Substitutions in a nanobody against an actinomycete response regulator receiver domain

The target is a response regulator receiver domain-containing protein from Actinomycetes: MRVLIVEDEPYLAEAIRHGLRLEAIAADIAGDGDTALELLGVNAYDIAVLDRDIPGPSGDAVAAHIVASGSGLPILMLTAADRLDDKATGSTTRRPDSSSALMTI

The starting nanobody, numbered sequentially along its chain, is: QVQLQESGGGLVQAGGSLRLSCVASGRTLSDLVNVWFRQAPGKERKFVAAIGSRGISYAESVKGRFTISRDNAKNTVHLQMNSLKPEDTAVYYCHSYDIDANEQYWGKGTQVTVSS

Predicted starting complex, target first:
């Protein structure tokens, strides 16, 4: 299983990757939308974790690209509440199942 | 029922300009992520430009030449394409995505052909 983390705040991005590593889950980090789109073009992922506020194409634009591709890649959108409590429950702006992102991986 | 309709395509000489429009009915475009994609013959569909509440972005190959904008009063998204090159030849698609509802909408596409 391989996760793409799209987050420009490096401490948060590494915290998410570290939490996934404890569950033996590999993750790549993209610090901006351009890098995210590049990585999506060259790698296959099982889940994308997106911050809406990133440099370059926004997390919303990256999400639109993923959906348009038809790959079916699940998307978890980060919120301010997620940054405070993402290990216990994940929450995105999109889906009820976002509260269990780490549990479903 | 949400419908997207593109217009403004056509044949233009290299170095020329075209302005594409995408008019929506059934939804307000300012609530959505609005994207232009293009597809050259035999190629995969490629991202061109996006506009949404979080800002505007462009593919590297079109930066400085293309401008995306939205006219909320007319519920229309535009793509101003300047300094056109033969490699810009493609069918251009309007795409709108409701991130909260996980619903997407597509136009039928408009052909842009850039001759040398």
């Amino acid at each position: 299983m391989r996760v793409l983390i799209v987050e420009d705040e490096p401490y948060l991005a590494e915290a998410i990757r570290h939490g996934l590593r404890l569950e033996a889950i590999a993750a790549d980090i993209a610090g901006d939308g351009d890098t995210a789109l590049e990585l999506l073009g060259v790698n296959a992922y099982d889940i994308a974790v997106l911050d809406r506020d990133i440099p370059g194409p926004s997390g919303d634009a990256v999400a639109a690209h993923i959906v348009a591709s038809g790959s079916g890649l699940p998307i978890l959108m980060l919120t301010a509440a997620d940054r405070l409590d993402d290990k216990a429950t994940g929450s995105t702006t999109r889906r009820p199942d976002s509260s269990s992102a780490l549990m479903t991986i | 029922q949400v419908q997207l309709q593109e217009s403004g395509g056509g044949l233009v000489q290299a170095g020329g300009s075209l302005r594409l429009s995408c008019v929506a009915s059934g939804r307000t475009l300012s609530d959505l992520v609005n994207v232009w994609f293009r597809q050259a013959p035999g190629k995969e569909r490629k991202f061109v430009a996006a506009i949404g509440s979080r800002g505007i972005s462009y593919a590297e190959s079109v930066k400085g030449r293309f401008t995306i904008s939205r006219d909320n009063a007319k519920n229309t998204v535009h793509l101003q394409m300047n300094s056109l090159k033969p490699e810009d030849t493609a069918v251009y698609y309007c795409h709108s995505y409701d991130i909260d509802a996980n619903e997407q909408y597509w136009g039928k596409g408009t052909q842009v052909t850039v001759s040398s």

All structures and binding effects described here are predicted by computation, not measured in the laboratory.

1. In the Thr28Ile mutant, the predicted interaction with the target is preserved. Binder position 28 lies in CDR1, and neither the polar threonine nor the hydrophobic isoleucine makes a lasting contact with the target. The starting sequence remains the best design so far.

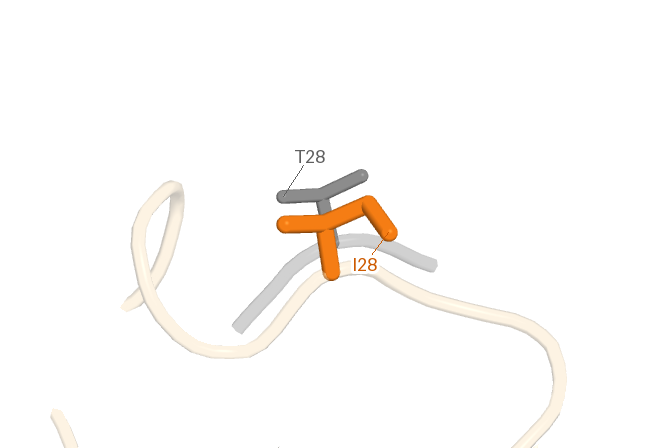
Thr28Ile has no target residue near enough to draw; in the close-ups, the old side chain is gray, the new one orange and the target blue. The close-ups each come from a single predicted structure, whose polar contacts are dashed; the discussion ignores those that don't recur across predictions.

2. In this model, Thr28Ile together with Val33Pro appears to leave the binder worse at binding the target. Val33, also in CDR1, originally rests against target Asp60, but the mutant cannot be placed reliably. Since Thr28Ile alone is neutral, the proline is the likelier cause in this background. The pair is discarded.

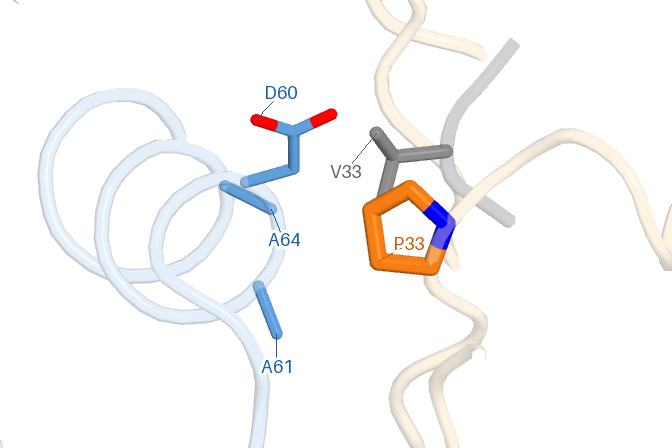
Val33Pro is shown with target Asp60, Ala61 and Ala64.

3. Consider Thr28Ile with Gly52Asp. Relative to the best design so far, predicted affinity is greatly raised. Ile28 still makes no lasting contact, which points to the change in CDR2. Gly52 had no stable partner, whereas Asp52 forms a hydrogen bond to target Ser58. Binder Arg54 also gains a salt bridge to target Asp60, while binder Val33 and Asn102 reach target Ala61 and Leu102, respectively. These gains apparently outweigh the placement of Asp52 near the negative charge of target Asp60. Both substitutions are carried forward.

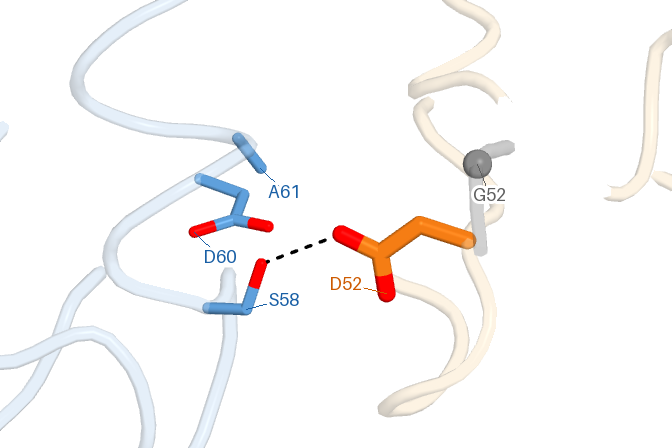
Gly52Asp is shown with target Ser58, Asp60 and Ala61.

4. With Val33Leu and Ser57Thr in place, predicted binding falls sharply. In the best design so far, Val33 sits against Asp60, Ala61 and Ala64 of a target helix, and Ser57 in CDR2 lies against target Pro57. The mutant has no dependable binding pose. Both side chains grow, so crowding is plausible, but their effects cannot be separated. Neither is kept.

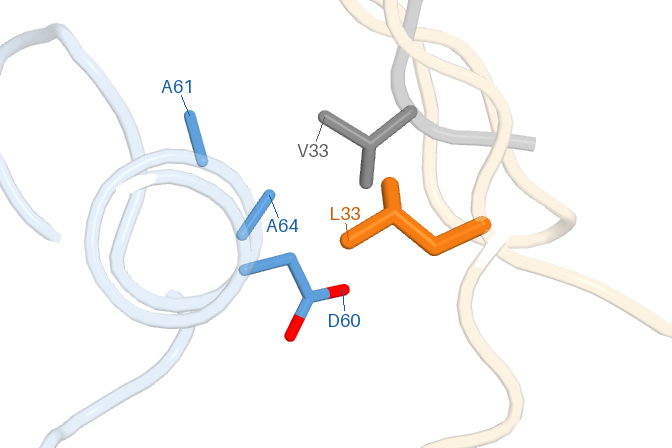
Val33Leu is shown with target Asp60, Ala61 and Ala64.

5. When introduced together into CDR3, Ile99Gly and Asp100Trp are predicted to impair binding. Ile99 fits against target Asp60, Met77 and Leu102; glycine gives up this packing and makes a backbone hydrogen bond to target Arg52. Trp100 leans on the same arginine, which Asp100 only grazed. The lost hydrophobic packing may matter more than these additions, although either substitution could be responsible. The pair is set aside.

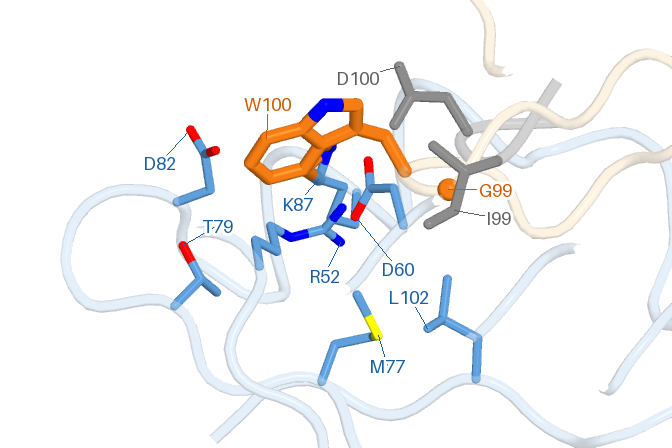
Ile99Gly and Asp100Trp are shown with target residues including Arg52, Asp60, Met77 and Leu102.

6. Predicted binding after Tyr97Ser and Asp100Trp is reduced. Tyr97 in CDR3 covers target Ala63, Ala64 and Val67, a hydrophobic patch well suited to an aromatic ring, while serine only brushes Ala64. Trp100 gains contacts with target Arg52, Arg94 and Thr104. However, binder Ile99 trades target Asp60 and Met77 for Ala63, and framework Arg45 loses its hydrogen bond to the backbone of target Ala68. The tryptophan's new contacts do not seem to compensate, and neither substitution is retained.

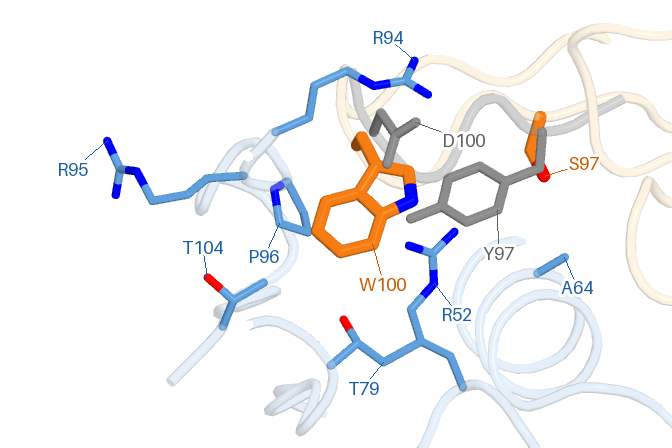
Tyr97Ser and Asp100Trp are shown with target residues including Arg52, Ala64, Arg94 and Thr104.

7. In the Ile99Val mutant, the modelled interaction with the target is strengthened. Valine, one methylene group smaller than isoleucine, keeps the contacts with target Asp60 and Met77 and releases Leu102. A compact branched side chain may fit more comfortably here, though the contacts alone do not explain the gain. This mutant becomes the best design so far.

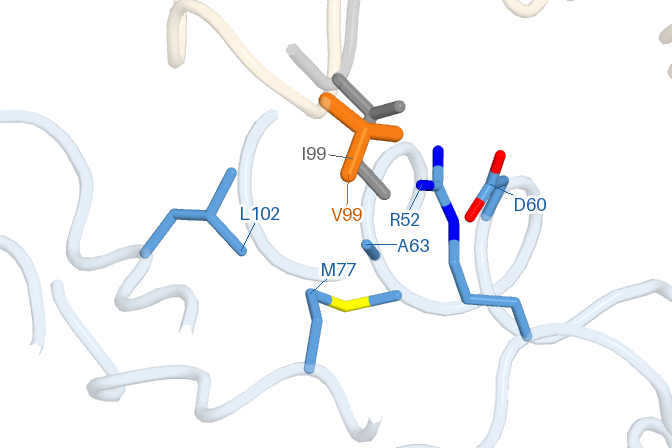
Ile99Val is shown with target Arg52, Asp60, Ala63, Met77 and Leu102.

8. In this model, Val33Pro alone appears to leave the current binder no better or worse at binding the target. Proline is close to valine in size and touches the same target residues, Asp60, Ala61 and Ala64. The binder shifts, bringing framework Phe37 and Phe47 onto target His65 and Asp52 onto target Pro57. Two like-charge pairings disappear, as does the packing of binder Arg54 against target Arg52. The contrast with mutant 2 suggests that tolerance of proline depends on the rest of the binder. Valine stays.

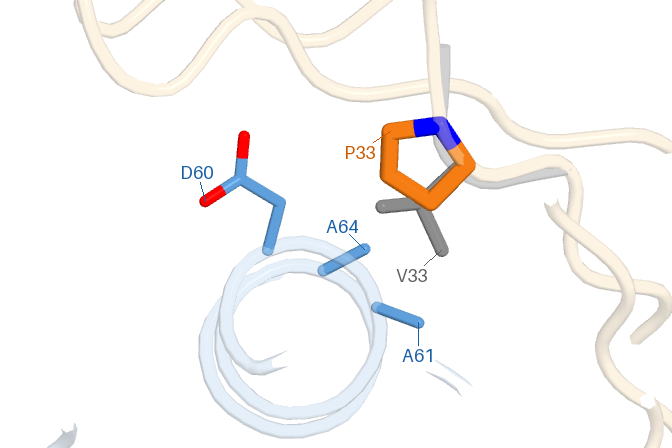
Val33Pro is shown with target Asp60, Ala61 and Ala64, with the previous binder superimposed on the new pose.

9. Consider Val33Ile with Val99Leu. Relative to the best design so far, computed affinity is lowered. Although larger than valine, Ile33 keeps only target Asp60, losing Ala61 and Ala64. Leu99 reaches the same target residues as Val99, Asp60 and Met77. Binder Phe47 picks up target Leu37, but binder Asp100 loses the salt bridge it now makes with target Arg52. Extra bulk at either position may keep the surfaces from meeting closely. Both valines remain.

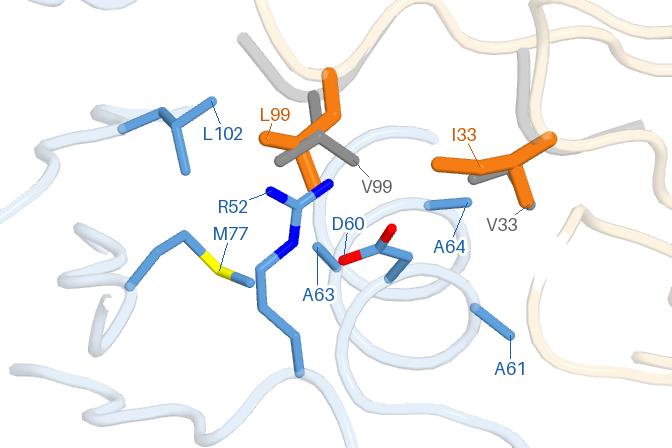
Val33Ile and Val99Leu are shown with target residues including Asp60, Ala61, Ala64 and Met77.

10. With Val33Trp in place, predicted binding falls steeply. Valine's fit against target Asp60, Ala61 and Ala64 gives way to a complex with no reliable pose. Alanines leave the helix backbone close to the binder, so there is probably no room for an indole ring. The substitution is rejected.

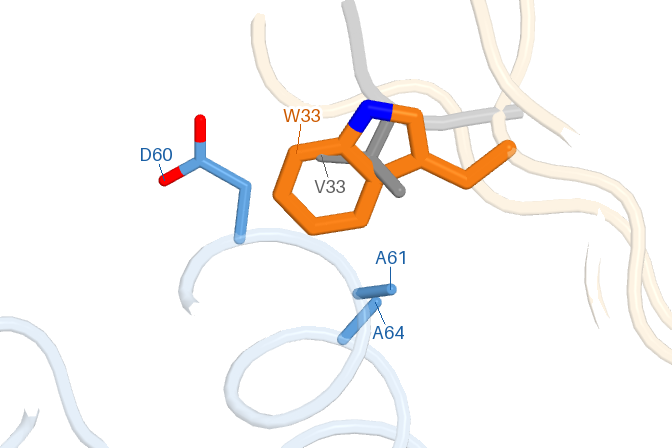
Val33Trp is shown with target Asp60, Ala61 and Ala64.

11. When introduced into this binder, Tyr97Val and Ala101Met are expected to impair binding. Val97 retains target Ala64 but loses Ala63 and Val67. Ala101 in CDR3 had no lasting contact, and methionine only skims target Arg94. As in mutant 6, a smaller residue at 97 covers less of the helix, a likely cost that the paired substitution prevents us from isolating. Neither is adopted.

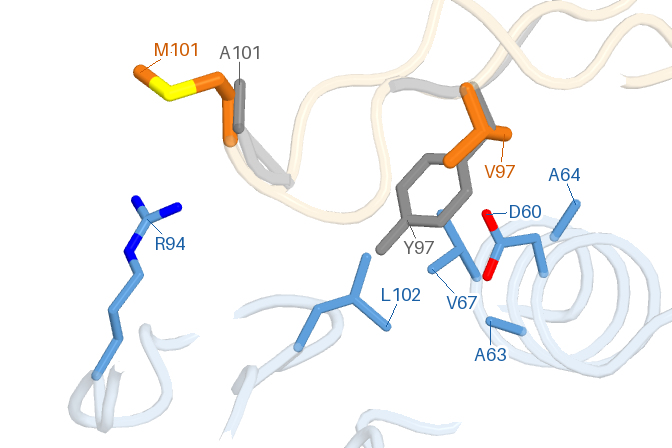
Tyr97Val and Ala101Met are shown with target residues including Ala63, Ala64, Val67 and Arg94.

12. Predicted binding after Ser57Met is greatly reduced. Serine touches only target Pro57, while methionine extends to Gly33 and Leu37 as well, and binder Phe47 also meets that leucine. Elsewhere, binder Arg54 loses its packing against target Arg52, and His95 in CDR3 leaves target Ala68. The longer side chain may win local contacts by pushing the binder out of position. Serine is retained.

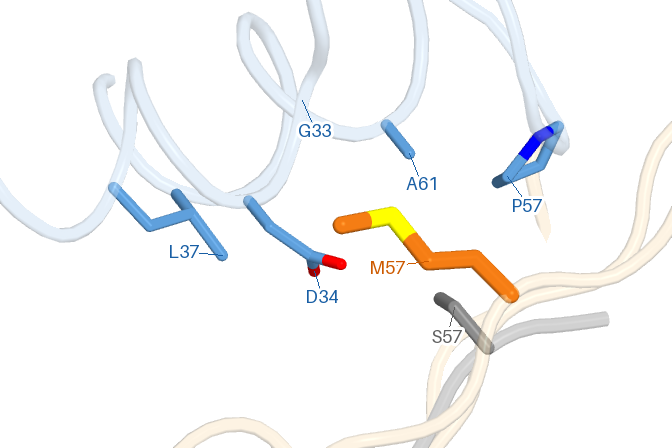
Ser57Met is shown with target Gly33, Asp34, Leu37, Pro57 and Ala61.

13. In the mutant carrying Ser57Ile and Tyr97Leu, the predicted interaction is severely weakened. The substitutions replace the small serine beside target Pro57 and the aromatic ring over target Ala63, Ala64 and Val67. No trustworthy pose emerges, so the new contacts are unknown, and this result alone cannot divide the loss between them. The pair is dropped.

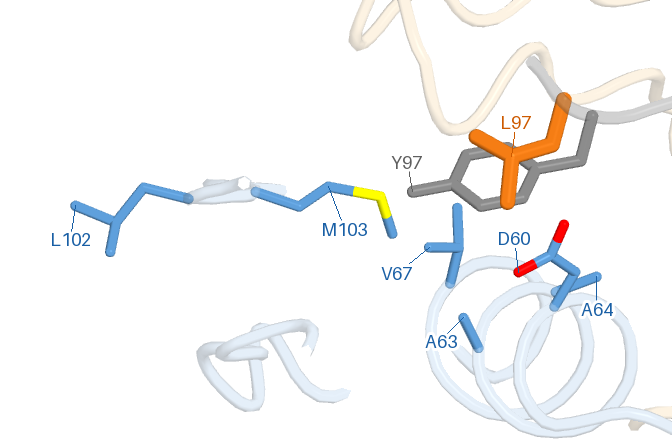
Tyr97Leu is shown with target residues including Ala63, Ala64 and Val67.

14. In this model, Ser57Ile by itself appears to leave the binder much worse at binding the target. Isoleucine adds target Gly33, Leu37 and Ala61 to the contact with Pro57. Binder Phe47 reaches target His65, and binder Lys63 forms a salt bridge with target Asp34, but binder His95 loses both target Ala64 and Ala68. As with methionine, bulk at 57 seems to pull CDR3 away from part of the helix. This substitution could account for mutant 13 without any cost from Tyr97Leu, and it is not kept.

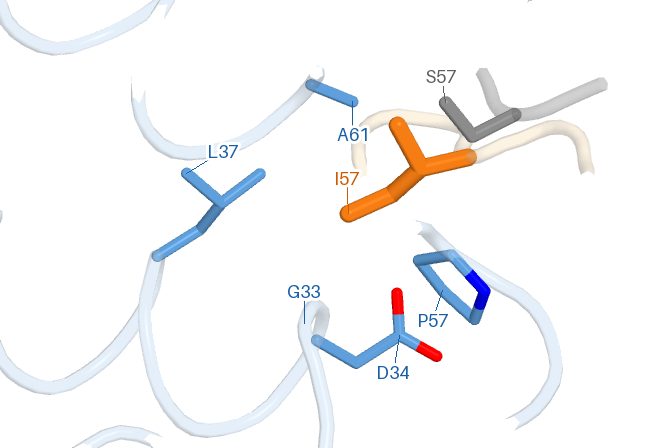
Ser57Ile is shown with target Gly33, Asp34, Leu37, Pro57 and Ala61.

15. Consider Arg54His. Relative to the best design so far, predicted affinity is neither raised nor lowered. Arg54 forms salt bridges with target Asp53 and Asp60 and lies against Ser58, but also approaches the positive target Arg52. Histidine touches all four and forms a hydrogen bond to Asp60. That bond and relief from repulsion may offset the lost salt bridges. Arginine stays.

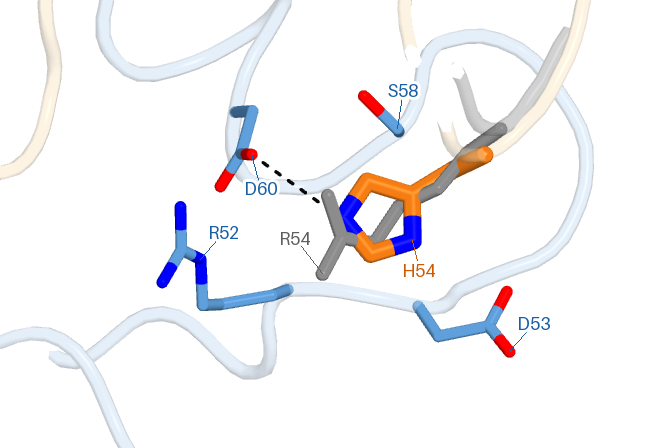
Arg54His is shown with target Arg52, Asp53, Ser58 and Asp60.

16. With Arg54Gln and Asp100Thr in place, predicted binding falls. Gln54 keeps only target Ser58 and, unlike histidine, offers no replacement for the salt bridges to Asp53 and Asp60. Thr100 loses the salt bridge to target Arg52, making only light contact with it and with Leu102. Removing charge pairs at both sites probably explains the decline, though the share of each is unknown. Neither is carried forward.

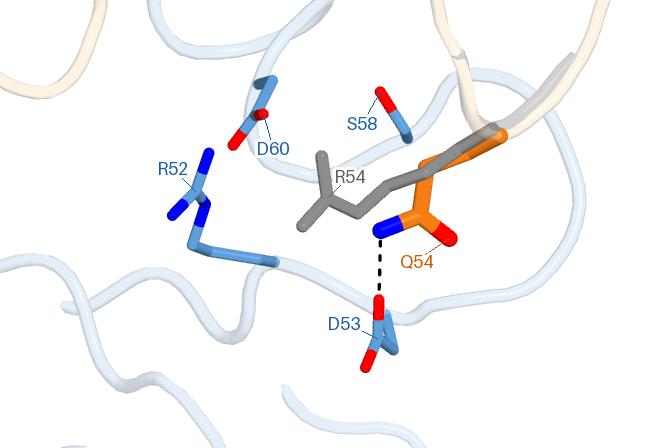
Arg54Gln is shown with target Arg52, Asp53, Ser58 and Asp60.

The best design overall is mutant 7, carrying Thr28Ile, Gly52Asp and Ile99Val. It is predicted to bind far better than the starting nanobody, with moderate confidence in the modelled interface.

Its sequence is: QVQLQESGGGLVQAGGSLRLSCVASGRILSDLVNVWFRQAPGKERKFVAAIDSRGISYAESVKGRFTISRDNAKNTVHLQMNSLKPEDTAVYYCHSYDVDANEQYWGKGTQVTVSS

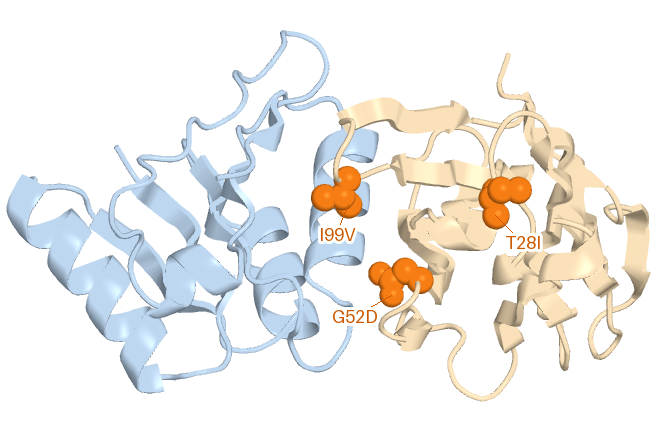
The final complex is shown with the target in pale blue, the binder in pale orange and the substituted side chains as orange spheres.

Against this target, the predictions favor a close fit along the helix from Asp60 to Ala68. Binder Val33, His95, Tyr97 and Gln104 cover this surface, while framework Phe37, Arg45 and Trp106 meet target Ala68. Position 33 suits a compact side chain, and position 99 does best with valine against target Asp60 and Met77. Tyrosine is the safest choice at 97, although its replacements appear only alongside other substitutions.

At the neighboring target loops, the predictions favor polar partners: binder Asp52 for target Ser58, arginine or histidine at 54 for target Asp53 and Asp60, and probably Asp100 for target Arg52. Position 57 is best left as a small serine, while position 28 seems to contribute little. The changes to avoid are added bulk at 33 or 57, loss of side-chain packing at 97 or 99, and removal of salt bridges with nothing to replace them.